The target is a DUF982 domain-containing protein from Rhizobiaceae.

Target sequence: MDPKRWNKPVTFQTGKIGQYRTIDSTSEAALTLMNQWPTDSGKKLTSAKKICLAVLEGREEPVKARNAFLKAAEEAHVFVRDK

Starting binder sequence: MNFFNSSEEYEKAASELQTLIKEKRMSRKLQKQLAKAFREMIDNGSNSKKAKKRAAKAISKIIKDQ

In silico complex, binder last:
């Protein structure tokens, strides 16, 4: 079973100070963007959603979703540890 | 009966799906339905509270059917 995993995980700060979440798959990134994202709009957010969907549908490599998630996190000022 | 905020219930469903993903227990059917729910959320103004509720409902139904 392959949730479109990443070779290198991402650990990022959630909405509460001192709380972190680690994801290592495009499916987890999609859930994060869908359910727990601090912003409703943004150019990088829009790109990350589109790229994550393309990966989930088999049209794109999982590493591209990881990179797009990191750019959306930067745009939303979500702190990422261990890039 | 439960009088909780509806969005809390749907956030719980998303958390349950994340657990399945981390444990690598996602079927091919579940993966396709996650992508469908995510596509619908993108098309209907993603990150809106209503779109999140519809996506969580679809995900919860899929988990229940596993």
């Amino acid at each position: 079973m392959d949730p479109k995993r990443w070779n290198k995980p991402v650990t990022f700060q959630t909405g509460k100070i001192g709380q972190y979440r680690t994801i290592d798959s495009t499916s987890e990134a999609a859930l994060t963007l869908m359910n727990q994202w601090p912003t409703d709009s943004g150019k990088k957010l829009t790109s990350a959603k589109k790229i994550c969907l393309a990966v989930l549908e088999g049209r794109e490599e999982p590493v591209k979703a990881r990179n797009a998630f990191l750019k959306a996190a930067e745009e939303a000022h979500v702190f990422v540890r261990d890039k | 009966m439960n009088f909780f905020n509806s969005s809390e219930e749907y956030e719980k469903a998303a958390s349950e799906l994340q657990t399945l993903i981390k444990e690598k227990r996602m079927s091919r059917k579940l993966q396709k339905q996650l992508a469908k729910a995510f596509r619908e959320m993108i098309d209907n103004g993603s990150n809106s509270k209503k779109a999140k509720k519809r996506a969580a409902k679809a995900i919860s139904k899929i988990i229940k059917d596993q």

All structures here, and all verdicts on whether a mutation helps or harms binding, are computed rather than measured.

## Mutant 1: position 39

The binder changes from R to V at position 39, in helix 2, where the arginine lies against target L53 and forms a salt bridge with target E57. The calculation strongly disfavors this mutant, so the starting design remains the running best. No reliable pose emerges. A likely reason is that valine has neither the charge to pair with glutamate nor the reach of arginine.

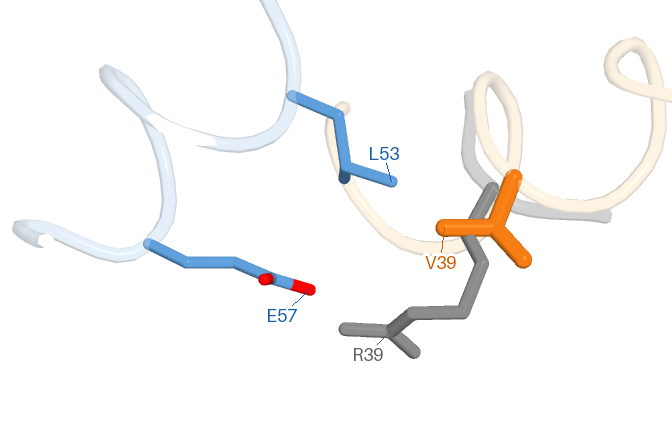
R to V at position 39, with the old side chain in gray, the new one in orange, and target L53 and E57 in blue. Throughout, dashed lines are the polar contacts of just the one model drawn; the text follows the consensus of the predictions, so the two can differ.

## Mutant 2: positions 3 and 10

This mutant combines F to L at position 3, in a loop, with Y to L at position 10, in helix 1. Neither aromatic residue touches the target consistently. The pair scores above the starting design and becomes the running best. Binder L10 now rests on target N35, while binder L3 has no lasting contact. That points toward position 10, although neither mutation is tested alone.

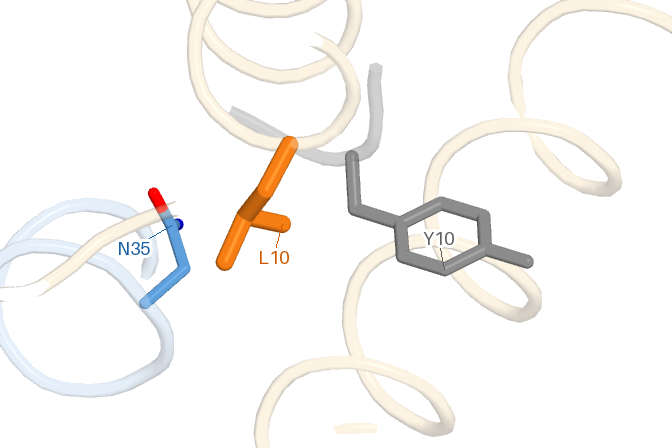
Y to L at position 10 beside target N35, with the old binder superimposed on the new pose.

## Mutant 3: positions 4 and 47

Two loop residues change: F to Y at position 4 and N to H at position 47. The phenylalanine has no regular partner; the asparagine touches target D40 and hydrogen-bonds to its backbone. The combination is predicted to be advantageous, and both mutations carry forward. Binder H47 still touches target D40 but lacks the hydrogen bond, binder Y4 makes no stable contact, and binder Q31 picks up target K4. These contacts do not clearly explain the gain.

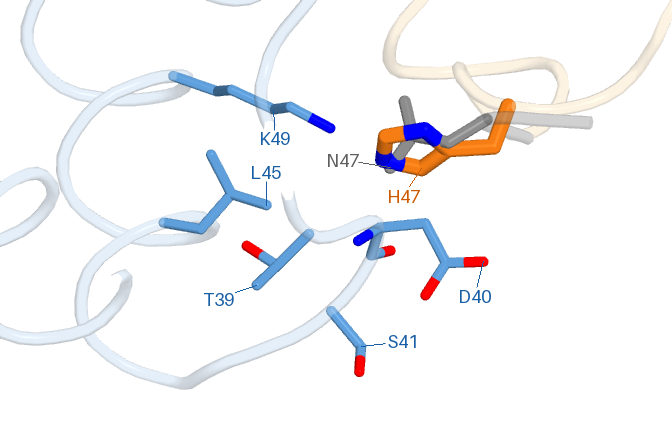
N to H at position 47, with target T39, D40, S41, L45 and K49.

## Mutant 4: position 14

In helix 1, A to L at position 14 enlarges a side chain that sits against target N35. This is predicted to destabilize the complex greatly, and alanine stays. The leucine meets target R21 and E28 in a shifted pose, and hydrogen bonds to target N35, R21 and T22 disappear. The extra bulk probably keeps helix 1 from seating as before.

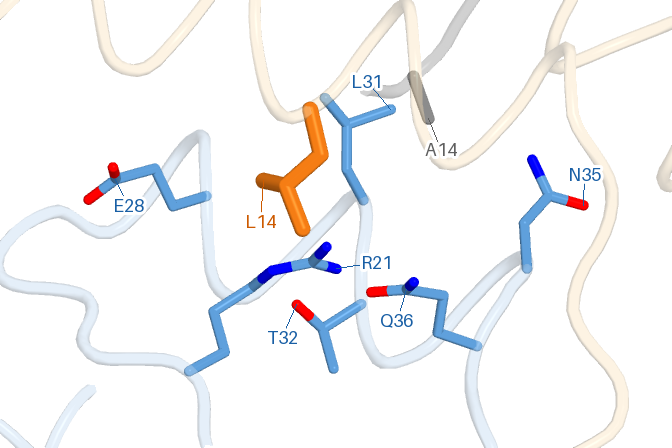
A to L at position 14, among target R21, E28, L31, T32, N35 and Q36.

## Mutant 5: positions 11 and 15

Helix 1 receives E to R at position 11 and S to D at position 15. The glutamate hydrogen-bonds to target Q36 and, through its backbone, to target N35; the serine has no persistent contact. The calculation favors the pair, making it the running best. Binder R11 lies along target N35 and Q36, and binder D15 forms a salt bridge with target R21. The new charge pair may outweigh the lost hydrogen bonds, including one from binder Q18 to target E28, but the credit cannot be divided between the mutations.

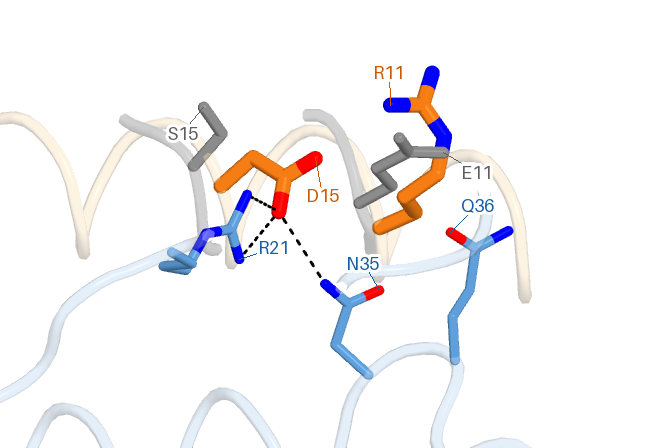
E to R at position 11 and S to D at position 15, with target R21, N35 and Q36.

## Mutant 6: position 14

The mutation is A to E at position 14, where alanine now touches target L31 and N35. It scores far below the running best and is dropped. The glutamate hydrogen-bonds to target N35 and touches target Q36, but binder R11 loses both partners and binder Q18 loses its hydrogen bond to target R21. Since leucine also fares badly here, size seems to matter more than polarity.

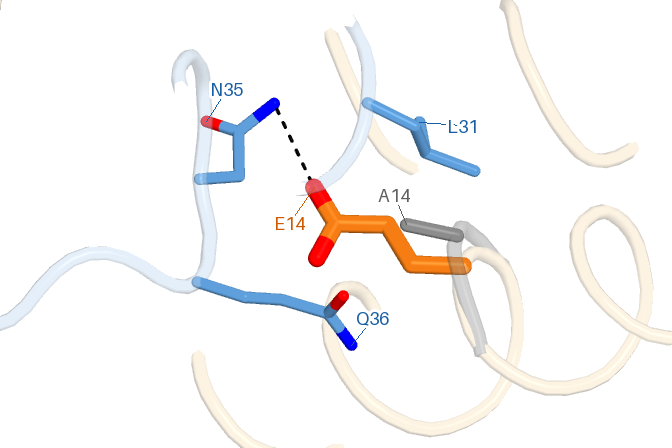
A to E at position 14, with target L31, N35 and Q36.

## Mutant 7: positions 11 and 27

Here R to N at position 11 accompanies S to L at position 27. The arginine contacts target N35 and Q36, while the serine, in a loop, only grazes target M1. The pair is predicted to be severely damaging, and neither mutation is kept. The binder cannot be placed with confidence, so there are no new contacts to explain the result or single out either mutation.

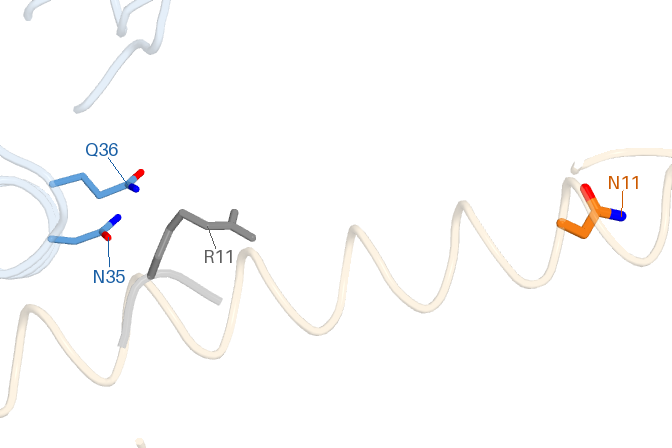
R to N at position 11 near target N35 and Q36, with the mutant superimposed on the earlier design's pose.

## Mutant 8: positions 11 and 21

R to E at position 11 restores the original residue, alongside I to V at position 21, also in helix 1. The arginine touches target N35 and Q36; the isoleucine rests on target E28, and its backbone hydrogen-bonds to target R5. The mutant is heavily disfavored by the calculation and set aside. Binder E11 hydrogen-bonds to target Q36, but binder V21 only brushes target S25 and E28. Binder L34 and I59 also lose contact with target S27 and L31, respectively. Looser packing may be responsible, though the charge reversal could contribute.

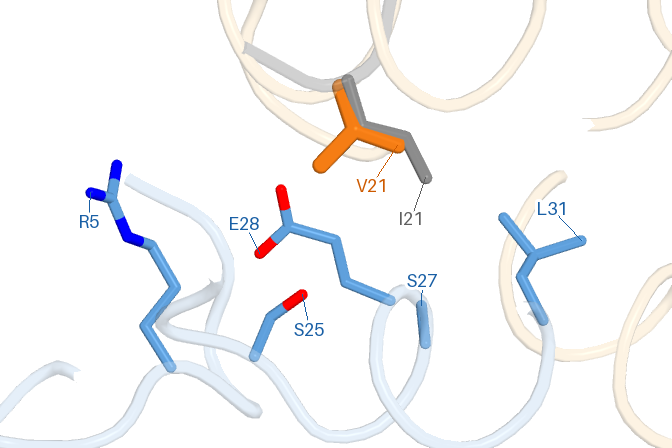
I to V at position 21, with target R5, S25, S27, E28 and L31.

## Mutant 9: positions 11 and 59

This mutant pairs R to Y at position 11 with I to V at position 59. The arginine lies on target N35 and Q36, and the isoleucine, in helix 3, on target L31. It scores far below the running best, which stands. Binder Y11 touches target Q36 and hydrogen-bonds through its backbone to target N35. Binder V59 leaves target L31 and scarcely reaches target M34. Losing either the charge or the hydrophobic contact could account for the drop.

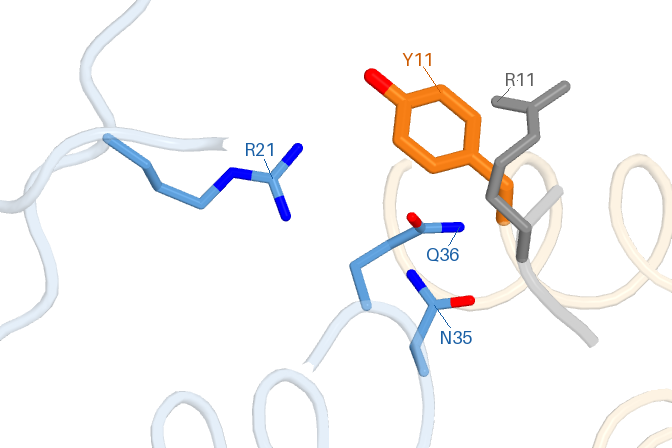
R to Y at position 11, with target R21, N35 and Q36.

## Mutant 10: positions 25 and 34

The mutations are R to W at position 25, a loop residue touching target P3, and L to M at position 34, a helix 2 residue touching target S27, L31 and L56. Together they are predicted to destabilize the complex and are not retained. Binder W25 lies on target D2 instead, and binder M34 keeps target S27 and L31 but misses L56. Branched leucine may fill this space better, though the tryptophan could also be at fault.

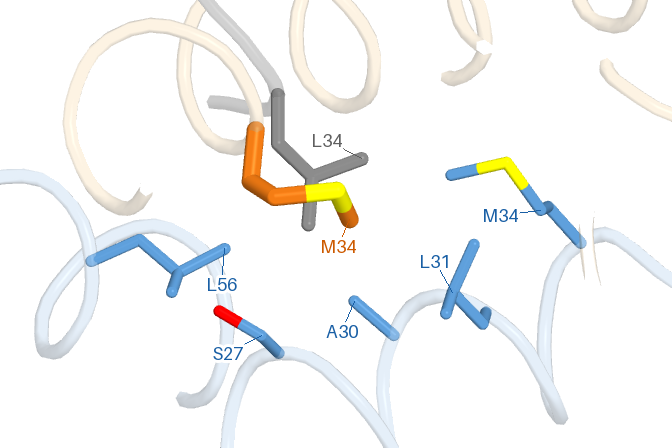
L to M at binder position 34, with target S27, A30, L31, M34 and L56.

## Mutant 11: position 37

In helix 2, A to V at position 37 alters a residue with no consistent target contact. The mutation is predicted to stabilize the complex and joins the running best. Valine makes no lasting contact either. Elsewhere, binder R25 gains a salt bridge with target D2, while binder R11 and I59 loosen their contacts. The effect is presumably indirect, perhaps through packing between the binder's helices.

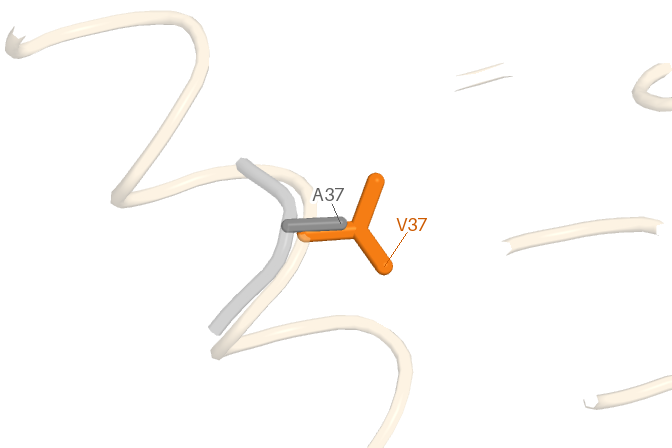
A to V at position 37, with no target residue near enough to draw.

## Mutant 12: positions 14 and 38

A to E at position 14 now comes with F to L at position 38. The alanine touches target L31, and the phenylalanine, in helix 2, nestles among target A30, M34, K49, C52 and L53. The calculation disfavors this mutant, leaving the running best unchanged. Binder E14 touches target L31 and Q36, binder L38 loses target A30, and binder L10 loses target M34. Crowding at position 14 and a shallower fit at position 38 are both plausible causes.

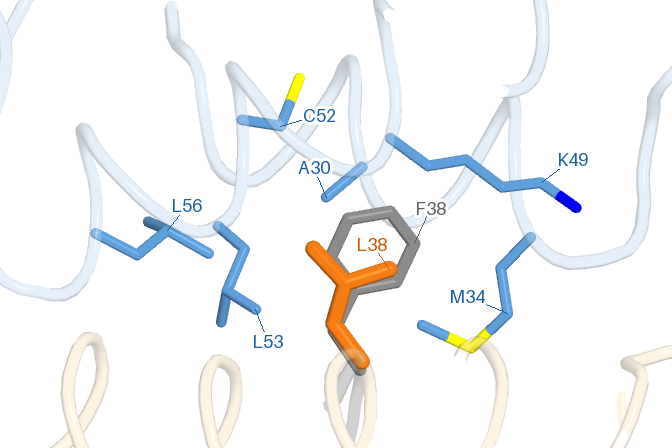
F to L at position 38, with target A30, M34, K49, C52, L53 and L56.

## Mutant 13: positions 18 and 38

Q to I at position 18, in helix 1, is combined with F to L at position 38. The glutamine hydrogen-bonds to target R21 and E28; the phenylalanine occupies the largely hydrophobic patch just described. This pair is predicted to be damaging and is discarded. Binder I18 touches target E28 and L31, but its side chain cannot hydrogen-bond, and binder L38 again falls short of target A30. Either loss may matter.

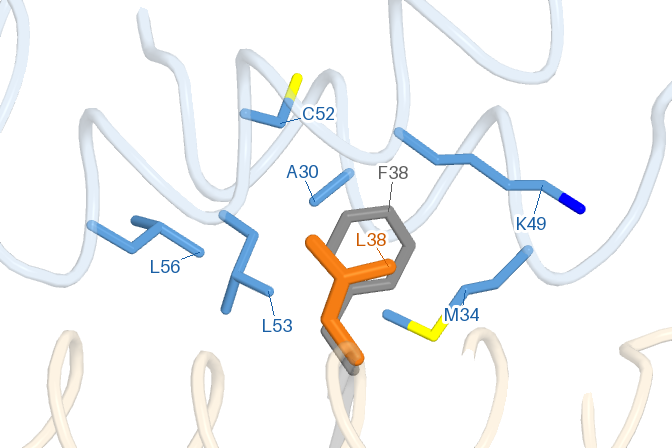
F to L at position 38, surrounded by target A30, M34, K49, C52, L53 and L56.

## Mutant 14: positions 14 and 46

This mutant carries A to Q at position 14 and S to G at position 46. The alanine contacts target L31, and the loop serine hydrogen-bonds to target K49. It scores below the running best and is not kept. Binder Q14 retains target L31 and hydrogen-bonds to target N35, but binder L10, L17 and Q18 each lose some packing. Binder G46 gives up the bond to target K49 and only skims target M34. Bulk at position 14 is again a suspect, as is the missing hydroxyl.

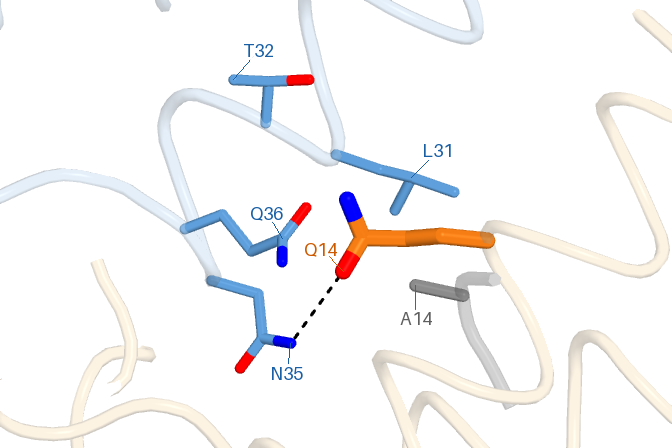
A to Q at position 14, with target L31, T32, N35 and Q36.

## Mutant 15: positions 10 and 18

Helix 1 takes L to Q at position 10 and Q to K at position 18. The leucine rests on target M34 and N35, and the glutamine hydrogen-bonds to target R21 and E28. A large destabilization is predicted, so the running best holds. Binder Q10 hydrogen-bonds to target N35 but loses target M34. Binder K18 hydrogen-bonds to target T32 and Q36, yet brings a positive charge close to target R21. Repulsion and reduced hydrophobic contact may both contribute.

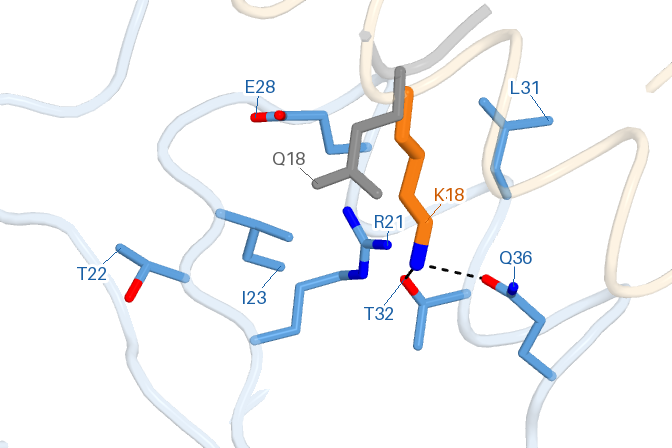
Q to K at position 18, with target residues including R21, E28, L31, T32 and Q36.

## Mutant 16: positions 10 and 59

L to F at position 10 is paired with I to L at position 59. The leucine contacts target M34 and N35, while the isoleucine only lightly touches target L31 and M34. The mutant is disfavored by the calculation and goes no further. Binder F10 keeps the same partners and binder L59 grazes target L31, but binder D15 loses its salt bridge with target R21, and binder Q18 loses packing against target R21 and E28. The larger ring may nudge helix 1, although its effect is not isolated.

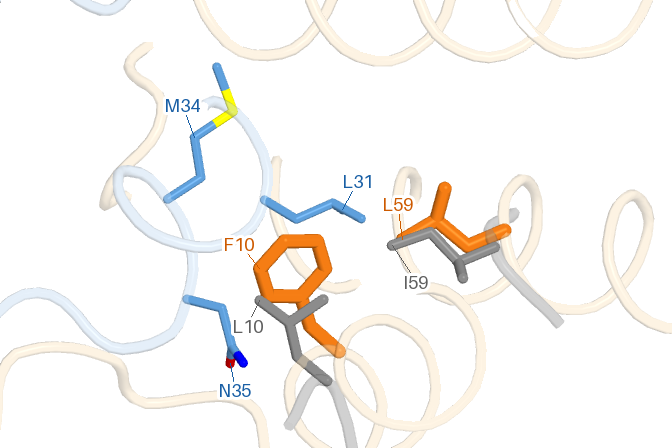
L to F at position 10 and I to L at position 59, with target L31, M34 and N35.

## Mutant 17: positions 11 and 14

The mutations are R to H at position 11 and A to L at position 14. The arginine now just brushes target N35, and the alanine sits on target L31. This mutant scores far below the running best and is rejected. Binder H11 hydrogen-bonds to target N35, and binder L14 touches target L31 and N35. However, the pose shifts, binder L10 loses its contacts, and the salt bridge from binder D15 to target R21 breaks. Leucine alone at position 14 also shifts the pose, making it the likelier cause.

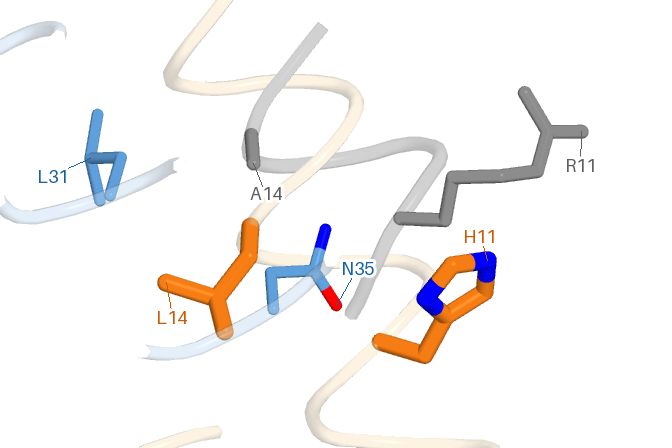
A to L at position 14 and R to H at position 11, with target L31 and N35.

## What the predictions favor

The best design overall is mutant 11, which scores far above the start and has a confidently predicted interface. It carries F to L at position 3, F to Y at position 4, Y to L at position 10, E to R at position 11, S to D at position 15, A to V at position 37 and N to H at position 47.

Final binder sequence: MNLYNSSEELRKAADELQTLIKEKRMSRKLQKQLAKVFREMIDNGSHSKKAKKRAAKAISKIIKDQ

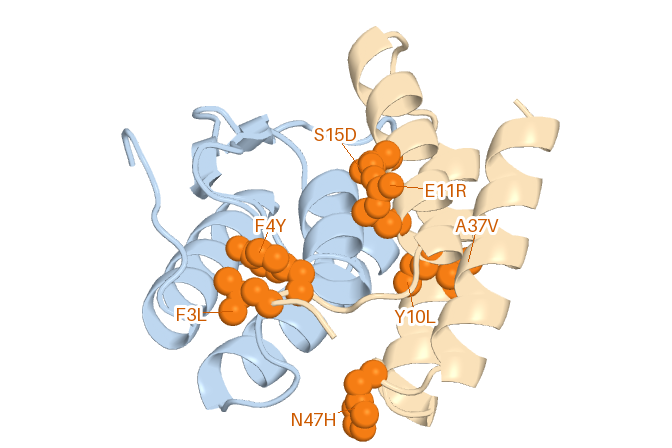
The final complex, with the target in pale blue, the binder in pale orange, and side chains that differ from the start as orange spheres.

The predictions favor a hydrophobic center. Binder F38 sits among target A30, M34, K49, C52 and L53, while binder L10, L17, L34, M41 and I42 together cover target L31, M34 and L53. Of these, binder L17, M41 and I42 are supported by modelled contacts alone. Position 14, facing target L31, does best as a small alanine, and valine is preferred to alanine at position 37 despite making no direct contact.

Around this center, the favored side chains complement the target's charges: binder D15 pairs with target R21, K22 with target E28, R25 with target D2, and R39 with target E57. Neutral binder Q18 hydrogen-bonds to both target R21 and E28, and binder S46 to target K49.

The clearest things to avoid are a larger residue at position 14 and valine in place of arginine at position 39, since single mutations test both. Paired mutations argue more tentatively against shrinking binder I21, F38 or I59, replacing binder L10 or R11, and placing a positive charge at position 18 beside target R21.